User: The target is a DUF1488 domain-containing protein, or possibly one domain of it, and the binder is an antibody Fv.

Target sequence: MALLDPARQKLITVLDFPNPSRSYDASRHCVCFWGYDNSREITFMVDDAMLRNLQPGVGSDERSVLGVFDEFREKVLEIAKKQYVGGPQNRYSIS

Starting Fv: VH: QVQLVQSGAEVKKPGSSVKVSCKASGGTISSYRISWVRQAPGQGLEWMGGILPFAGITNYAQKFQGRVTITADESTSTAYMELSSLRSEDTAVYYCARKGGWGGLGLAIWGQGTMVTVSS VL: DIQMTQSPSTLSASVGDRVTITCRASRDIDKWLAWYQQKPGKAPKLLIYLADKLQSGVPSRFSGSGSGTEFTLTISSLQPDDFATYYCQQYFTLPFYTFGGGTKVEIK

The predicted pose of the binder on its target:
Amino acid sequence: MALLDPARQKLITVLDFPNPSRSYDASRHCVCFWGYDNSREITFMVDDAMLRNLQPGVGSDERSVLGVFDEFREKVLEIAKKQYVGGPQNRYSIS
Amino acid sequence: QVQLVQSGAEVKKPGSSVKVSCKASGGTISSYRISWVRQAPGQGLEWMGGILPFAGITNYAQKFQGRVTITADESTSTAYMELSSLRSEDTAVYYCARKGGWGGLGLAIWGQGTMVTVSS
Amino acid sequence: DIQMTQSPSTLSASVGDRVTITCRASRDIDKWLAWYQQKPGKAPKLLIYLADKLQSGVPSRFSGSGSGTEFTLTISSLQPDDFATYYCQQYFTLPFYTFGGGTKVEIK
Repeated sequence: MALLDPARQKLITVLDFPNPSRSYDASRHCVCFWGYDNSREITFMVDDAMLRNLQPGVGSDERSVLGVFDEFREKVLEIAKKQYVGGPQNRYSIS
Repeated sequence: QVQLVQSGAEVKKPGSSVKVSCKASGGTISSYRISWVRQAPGQGLEWMGGILPFAGITNYAQKFQGRVTITADESTSTAYMELSSLRSEDTAVYYCARKGGWGGLGLAIWGQGTMVTVSS
Repeated sequence: DIQMTQSPSTLSASVGDRVTITCRASRDIDKWLAWYQQKPGKAPKLLIYLADKLQSGVPSRFSGSGSGTEFTLTISSLQPDDFATYYCQQYFTLPFYTFGGGTKVEIK
């Protein structure tokens, strides 16, 4: 029972995204955004390629990439929530 | 707070074209996809296509590919949908719609609809 | 590509009834489903997003459930304002959307 209980296998974490803040990192070719596990800041980096797959034909310039992120933010946030495992890791890559 | 205001009803002949406008009031159209959805009398909702105004990227439902052109003018906060080679089956109410801002994925903001009647 | 099938197409109910509407996707769409209410002559109104998230301002008698291919909209106690047509809509395949055929809820 306990071993097969999903709630017991993974601690229920409240990863919160309290604001729409994000920034483009040109050197890493990704969009950075932040979630919060209580007061602990978790950095997420979604790469340009993943965003371009969501909207084929979009350019690689900062405005275009941030625009796709903003349009698909909730889908990216759901992916981030699924990847988050808690514990000491505070940086996650989404590709 | 953001409202989408569409152009008025139109009566068209078969074979002609119609261009419906969708203007954002109380905000801009630049950040979010503007979708076009139609509804024939007594029928369901049918997604036609959409545009990401900031990038000028359009996507069309296969059924309308080649007949629909969606454009946007960021300076006037207005999107346009043009449907060509009109047939009587194109008689419908045409809506523009978008999501409600950050944190929402559903189409929370809709225009009032534009009735387009195609008759001989 | 993805087809959304709603059932029933028409439903007769009385005020106070528990109403259940189903929506089936032709393939797994995870939780990427929304529900809309539409009254004659009006634009659709978003009720539920992500299968089970209540849109702001929507009464708590509305709820959504399901994932994968089977989804349900429930009205726990039907009110006079709830007689309308209801549509499901998938957005798993963004930027492409697909609506279900609709379910009309009528006075019995």

Where is the site?

Advisor: It centres on the target's helical residues between Arg63 and Lys82, including acidic Asp70, Glu71, Glu74 and Glu78, flanked by Asn53 to Val58 and the Phe17 to Pro20 loop. Numbering is sequential along each chain. All structures and binding effects here come from computation rather than measurement.

User: How's binding affected by heavy-chain Phe54→Leu?

Advisor: Positively, in the prediction, so this becomes the current lead. The CDR-H2 phenylalanine lies against target Ser64 and Gly67; leucine keeps Gly67 and trades Ser64 for Arg63. Heavy-chain Leu52 and Ala55 pick up target Val68 and Ser64, so the smaller side chain may let the loop settle closer.

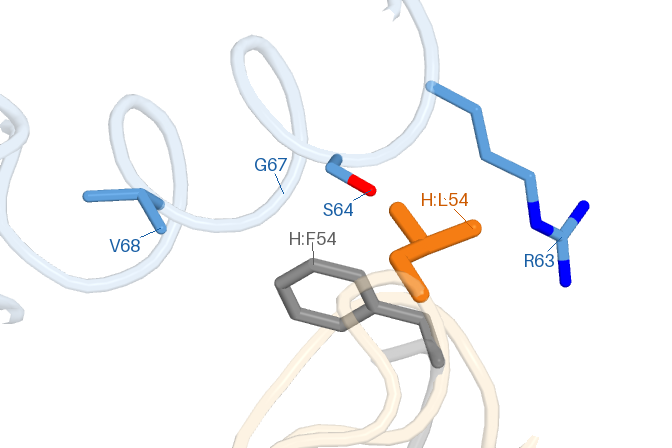
Heavy-chain Phe54→Leu beside target Arg63, Ser64, Gly67 and Val68, with the old side chain gray, the new orange and the target blue. These views use one predicted model apiece and draw its polar contacts as dashes; only those that persist from model to model count as bonds in the text.

User: Would heavy-chain Leu54→Phe/Ile57→Val with light-chain Pro95→Val hurt how this binder sticks?

Advisor: No, it should help, by the prediction, and all three carry forward. The restored phenylalanine covers target Ser64, Gly67 and Val68. Val57 keeps target Gly57 and Val58 but releases Gln55, while light-chain Val95 reaches target Phe72, adding a hydrophobic contact that proline lacks. Their individual contributions can't be separated.

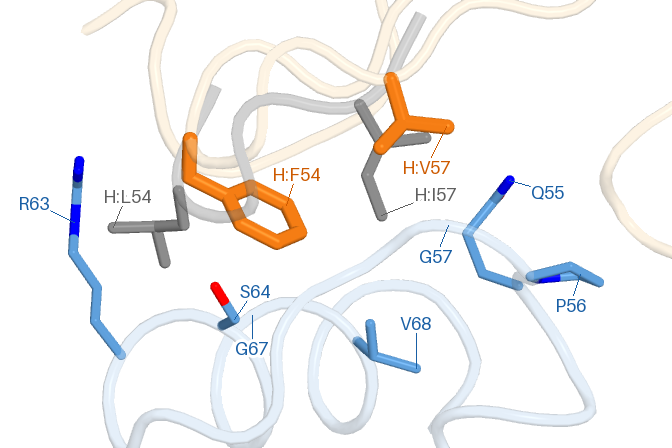
Heavy-chain Leu54→Phe/Ile57→Val near target Gln55, Gly57, Ser64, Gly67 and Val68.

User: What's heavy-chain Leu52→Pro/Gly104→Arg/Leu105→Phe likely to do?

Advisor: Likely diminish binding greatly, and no reliable complex is predicted. In the current lead, Leu52 rests on target Gln55 and Glu71, and Gly104 and Leu105 sit by target Glu74. Proline might distort CDR-H2, or the larger residues might crowd CDR-H3.

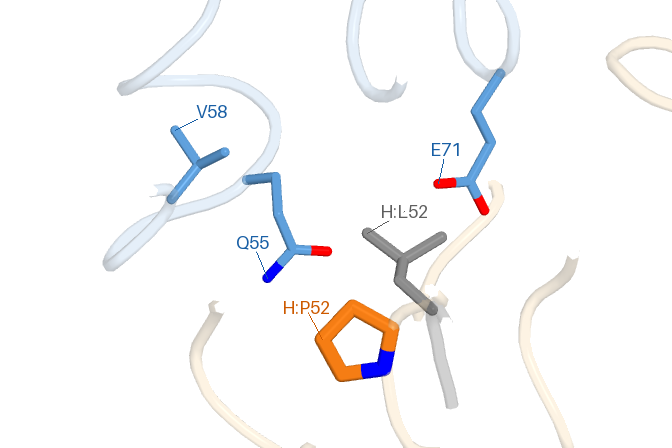
Heavy-chain Leu52→Pro near target Gln55, Val58 and Glu71.

User: Is the heavy-chain Ala55→Ser mutant predicted to bind less well than the current lead?

Advisor: Yes, weaker binding is predicted, so it is set aside. Both residues touch target Val58. A hydroxyl may suit that nonpolar neighbour less, but the unchanged contact doesn't explain the drop.

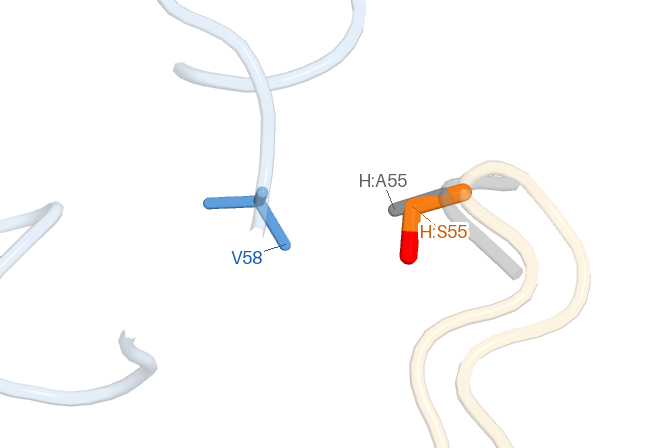
Heavy-chain Ala55→Ser beside target Val58.

User: How does heavy-chain Asn59→Leu affect binding?

Advisor: Very negatively, in the prediction, with no dependable placement on the target. Asn59 hydrogen-bonds to target Gln55. Leucine is similar in size but cannot make that bond, which suggests the amide matters.

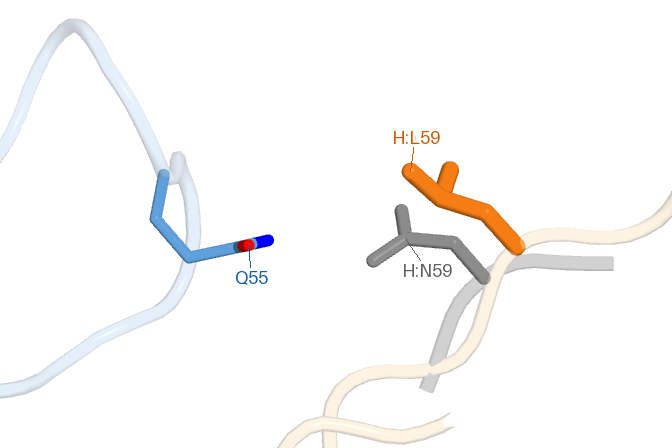
Heavy-chain Asn59→Leu beside target Gln55.

User: Would heavy-chain Tyr32→Arg/Arg33→Ile/Gly101→Arg hurt?

Advisor: Yes, it's predicted to hurt badly. In CDR-H1, Ile33 keeps the backbone hydrogen bond to target Glu71 but loses arginine's salt bridge there and its bond to target Gln55. Arg32 swaps tyrosine's packing for a bond to target Asp70's backbone, and Arg101 finds no stable partner. Positive charge apparently needs precise placement, even on this acidic surface.

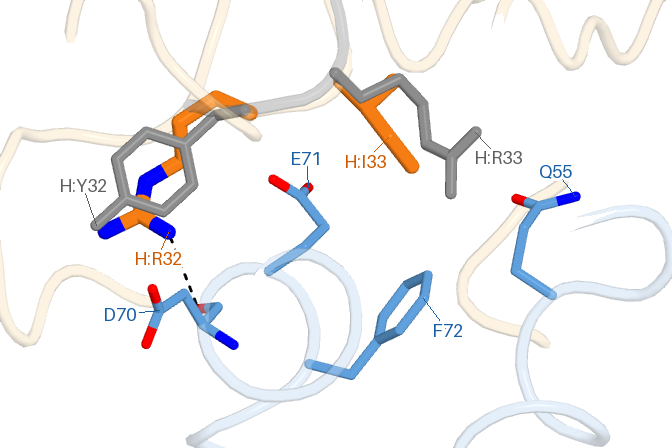
Heavy-chain Tyr32→Arg/Arg33→Ile near target Gln55, Asp70, Glu71 and Phe72.

User: What's heavy-chain Ser31→Asp/Tyr32→Arg/Arg33→Glu likely to do?

Advisor: Likely diminish binding, as modelled, so the current lead stands. Arg32 takes over the salt bridge to target Glu71, but Glu33 puts a like charge beside that residue and drops the bond to target Gln55. Asp31 makes no lasting contact. The relocated bridge may compensate only partly.

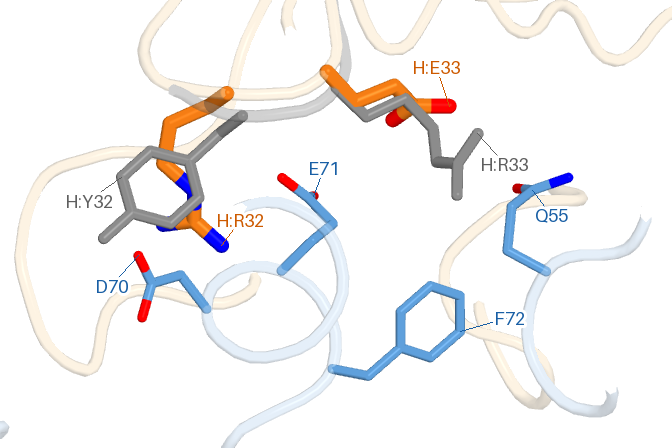
Heavy-chain Tyr32→Arg/Arg33→Glu near target Gln55, Asp70 and Glu71.

User: Is weaker binding predicted for heavy-chain Gly104→His?

Advisor: No, comparable binding is expected, and glycine stays. Either residue only grazes target Glu74, so this CDR-H3 position seems to have room for histidine without gaining from it.

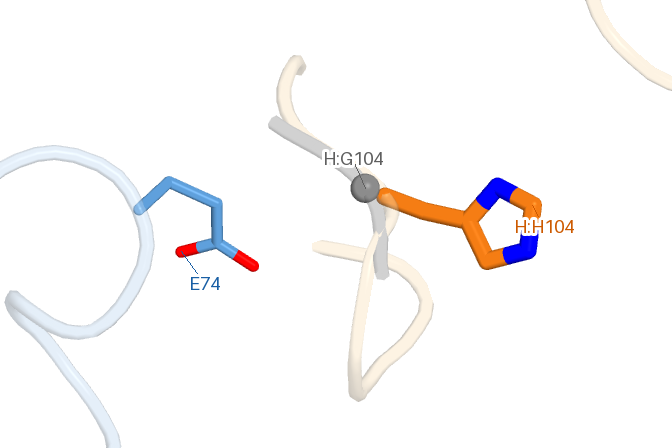
Heavy-chain Gly104→His beside target Glu74.

User: How's binding affected by heavy-chain Leu52→Trp?

Advisor: Negatively, and by a large predicted margin. Tryptophan keeps target Gln55 and Glu71 and adds Gly67 and Val68, but its neighbours pay. Heavy-chain Arg33 loses its backbone bond to Glu71, Tyr32 leaves target Asp70, and Phe54 leaves Val68. The ring probably displaces more useful contacts than it creates.

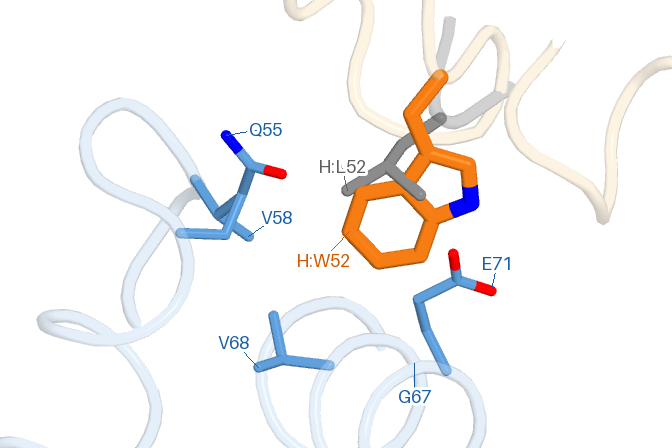
Heavy-chain Leu52→Trp among target Gln55, Gly67, Val68 and Glu71.

User: Would heavy-chain Phe54→Lys weaken the modelled grip?

Advisor: Yes, it's predicted to hurt severely, leaving the binding arrangement uncertain. Phenylalanine and leucine both offer nonpolar surface around target Gly67. Lysine would bring a charge to that patch, near target Arg63, which is plausibly unfavorable.

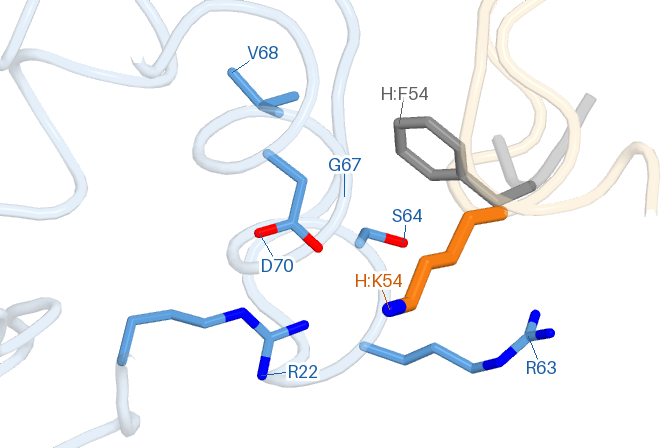
Heavy-chain Phe54→Lys near target Arg63, Ser64, Gly67 and Val68.

User: What are heavy-chain Ala55→Ser/Leu105→Ala and light-chain Thr93→Asp likely to do together?

Advisor: Likely enhance binding, by the prediction, making this the current lead. Ser55 still touches target Val58, Ala105 still meets target Glu74, and Asp93 has no steady partner. Elsewhere, light-chain Leu94 gains target Leu54, while light-chain Phe92 loses its backbone bond to target Lys75. Ser55 alone is unfavorable, so the benefit presumably involves the other substitutions, though the contacts don't show how.

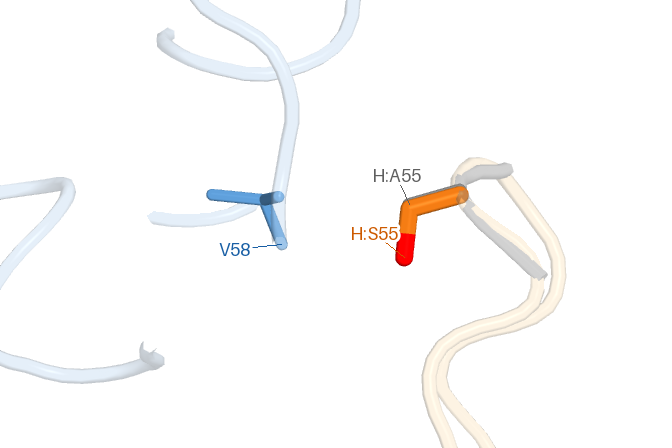
Heavy-chain Ala55→Ser next to target Val58.

User: Is weaker binding predicted for heavy-chain Tyr32→Lys/Trp102→Gln with light-chain Trp32→Phe?

Advisor: Yes, much weaker binding is predicted. Trp102 spans target Pro18, Asn19, Pro20 and Arg73, whereas glutamine reaches only Pro20. Light-chain Phe32 keeps target Lys75 and Glu78 but loses Glu74, and heavy-chain Lys32 replaces packing with a bond to target Asp70's backbone. Losing so much aromatic surface is a plausible cause.

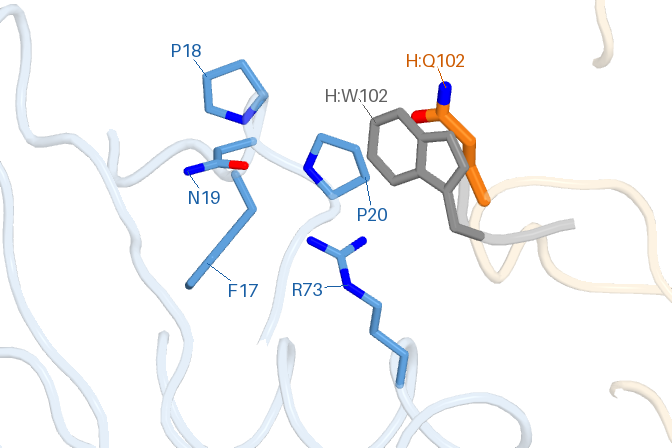
Heavy-chain Trp102→Gln beside target Pro18, Asn19, Pro20 and Arg73.

User: How's binding affected by heavy-chain Gly103→Asn/Ala108→Gly with light-chain Leu94→Lys?

Advisor: Positively, as modelled, and this becomes the current lead. In CDR-L3, Lys94 gives up target Phe72 and Lys75, keeps Leu54 and hydrogen-bonds to Asn53's backbone. Light-chain Tyr91 and Phe92 gain backbone bonds to Lys75. Neither heavy-chain position holds a steady target contact before or after, but they could influence loop shape, so lysine can't take sole credit.

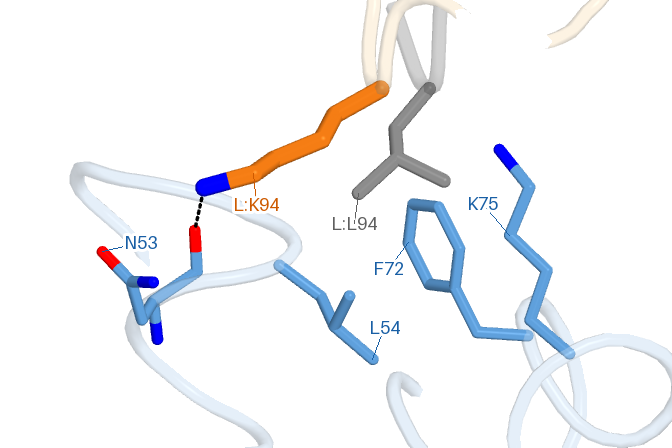
Light-chain Leu94→Lys near target Asn53, Leu54, Phe72 and Lys75.

User: Would heavy-chain Ser30→Arg/Val57→Ile with light-chain Tyr91→Leu hurt?

Advisor: Yes, it's predicted to hurt greatly, with no trustworthy docking. Leucine cannot reproduce Tyr91's side-chain hydrogen bond to target Glu74, and Arg30 could repel target Arg63, which serine just brushes. Ile57, by target Gly57 and Val58, is less suspect because earlier leads accommodate it.

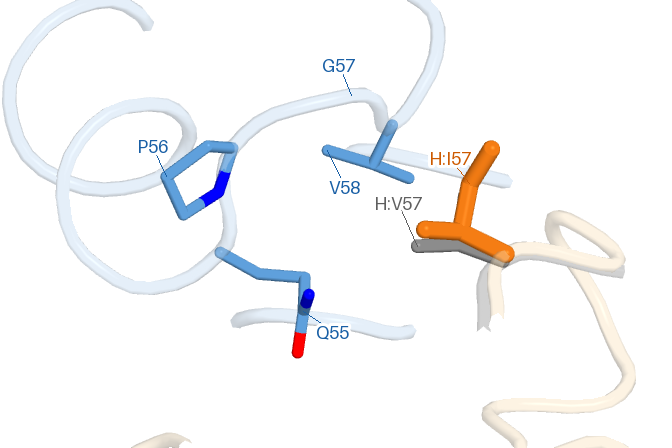
Heavy-chain Val57→Ile, laid onto the earlier design's pose, near target Gln55, Gly57 and Val58.

User: What's heavy-chain Trp102→Leu with light-chain Tyr91→Asn/Val95→Phe likely to do?

Advisor: Likely diminish binding sharply, and the prediction settles on no clear complex. The mutant removes the ring covering target Pro18 to Pro20 and the tyrosine bonded to target Glu74, while adding bulk near target Leu54 and Gln55. Any of these could be responsible.

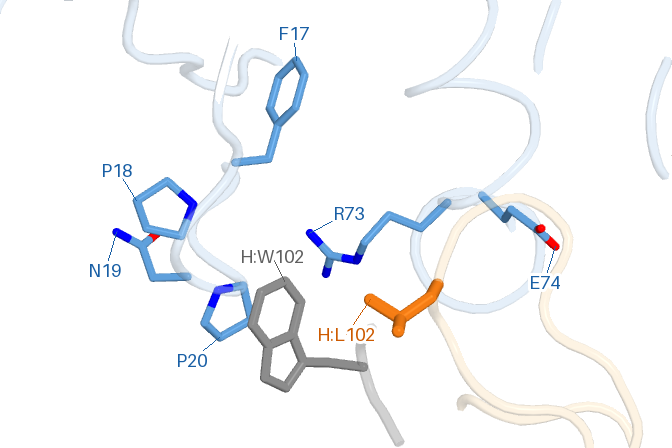
Heavy-chain Trp102→Leu, laid onto the earlier design's pose, near target Pro18, Asn19, Pro20 and Arg73.

User: Is heavy-chain Asn59→Phe with light-chain Asp30→Glu/Phe92→Tyr predicted to bind less well?

Advisor: Yes, far weaker binding is predicted. Phe59 touches target Gln55 without hydrogen-bonding, Glu30 loses aspartate's salt bridge to target Lys82, and Tyr92 loses the backbone bond to target Lys75. Heavy-chain Arg33's bridge to target Glu71 also disappears. These polar losses probably add up.

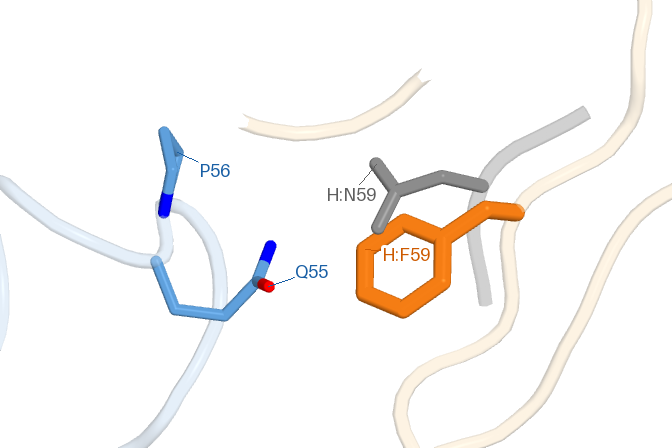
Heavy-chain Asn59→Phe beside target Gln55 and Pro56.

User: Which design comes out best?

Advisor: The one carrying heavy-chain Ala55→Ser/Ile57→Val/Gly103→Asn/Leu105→Ala/Ala108→Gly and light-chain Thr93→Asp/Leu94→Lys/Pro95→Val. It is predicted to bind far better than the starting Fv, through a confidently modelled interface.

Its sequence: VH: QVQLVQSGAEVKKPGSSVKVSCKASGGTISSYRISWVRQAPGQGLEWMGGILPFSGVTNYAQKFQGRVTITADESTSTAYMELSSLRSEDTAVYYCARKGGWNGAGLGIWGQGTMVTVSS VL: DIQMTQSPSTLSASVGDRVTITCRASRDIDKWLAWYQQKPGKAPKLLIYLADKLQSGVPSRFSGSGSGTEFTLTISSLQPDDFATYYCQQYFDKVFYTFGGGTKVEIK

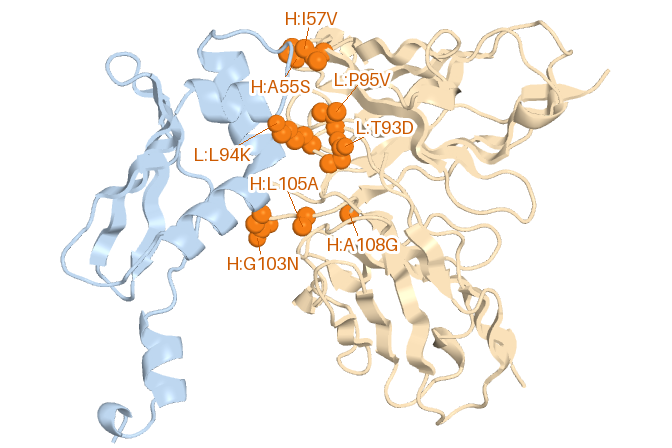
The whole final complex, target pale blue and binder pale orange, with side chains that differ from the start as orange spheres.

User: What does this target want from a binder?

Advisor: The predictions favor precisely placed polar partners surrounded by well-fitted nonpolar ones. On the heavy chain, that means Arg33 pairing with target Glu71 and Gln55, Asn59's amide meeting Gln55, a moderate-sized leucine at 52, and phenylalanine or leucine at 54 over target Gly67. Trp102's broad ring covers target Pro18 to Pro20, while Lys99 bonds to target Asp70's backbone and framework Glu74 pairs with target Arg63.

On the light chain, the favored design has Tyr91 and Trp32 around target Glu74 and Lys75, Asp30 opposite target Lys82, and Lys94 reaching target Asn53's backbone. That evidence, like the case for heavy-chain Arg33 and Trp102, comes from combined substitutions and is less certain.

The predictions argue against tryptophan at heavy-chain 52, lysine at 54 and hydrophobic replacements at 59. They also disfavor mutants that remove heavy-chain Arg33 or shrink the large aromatic residues, even when positive charge is added elsewhere.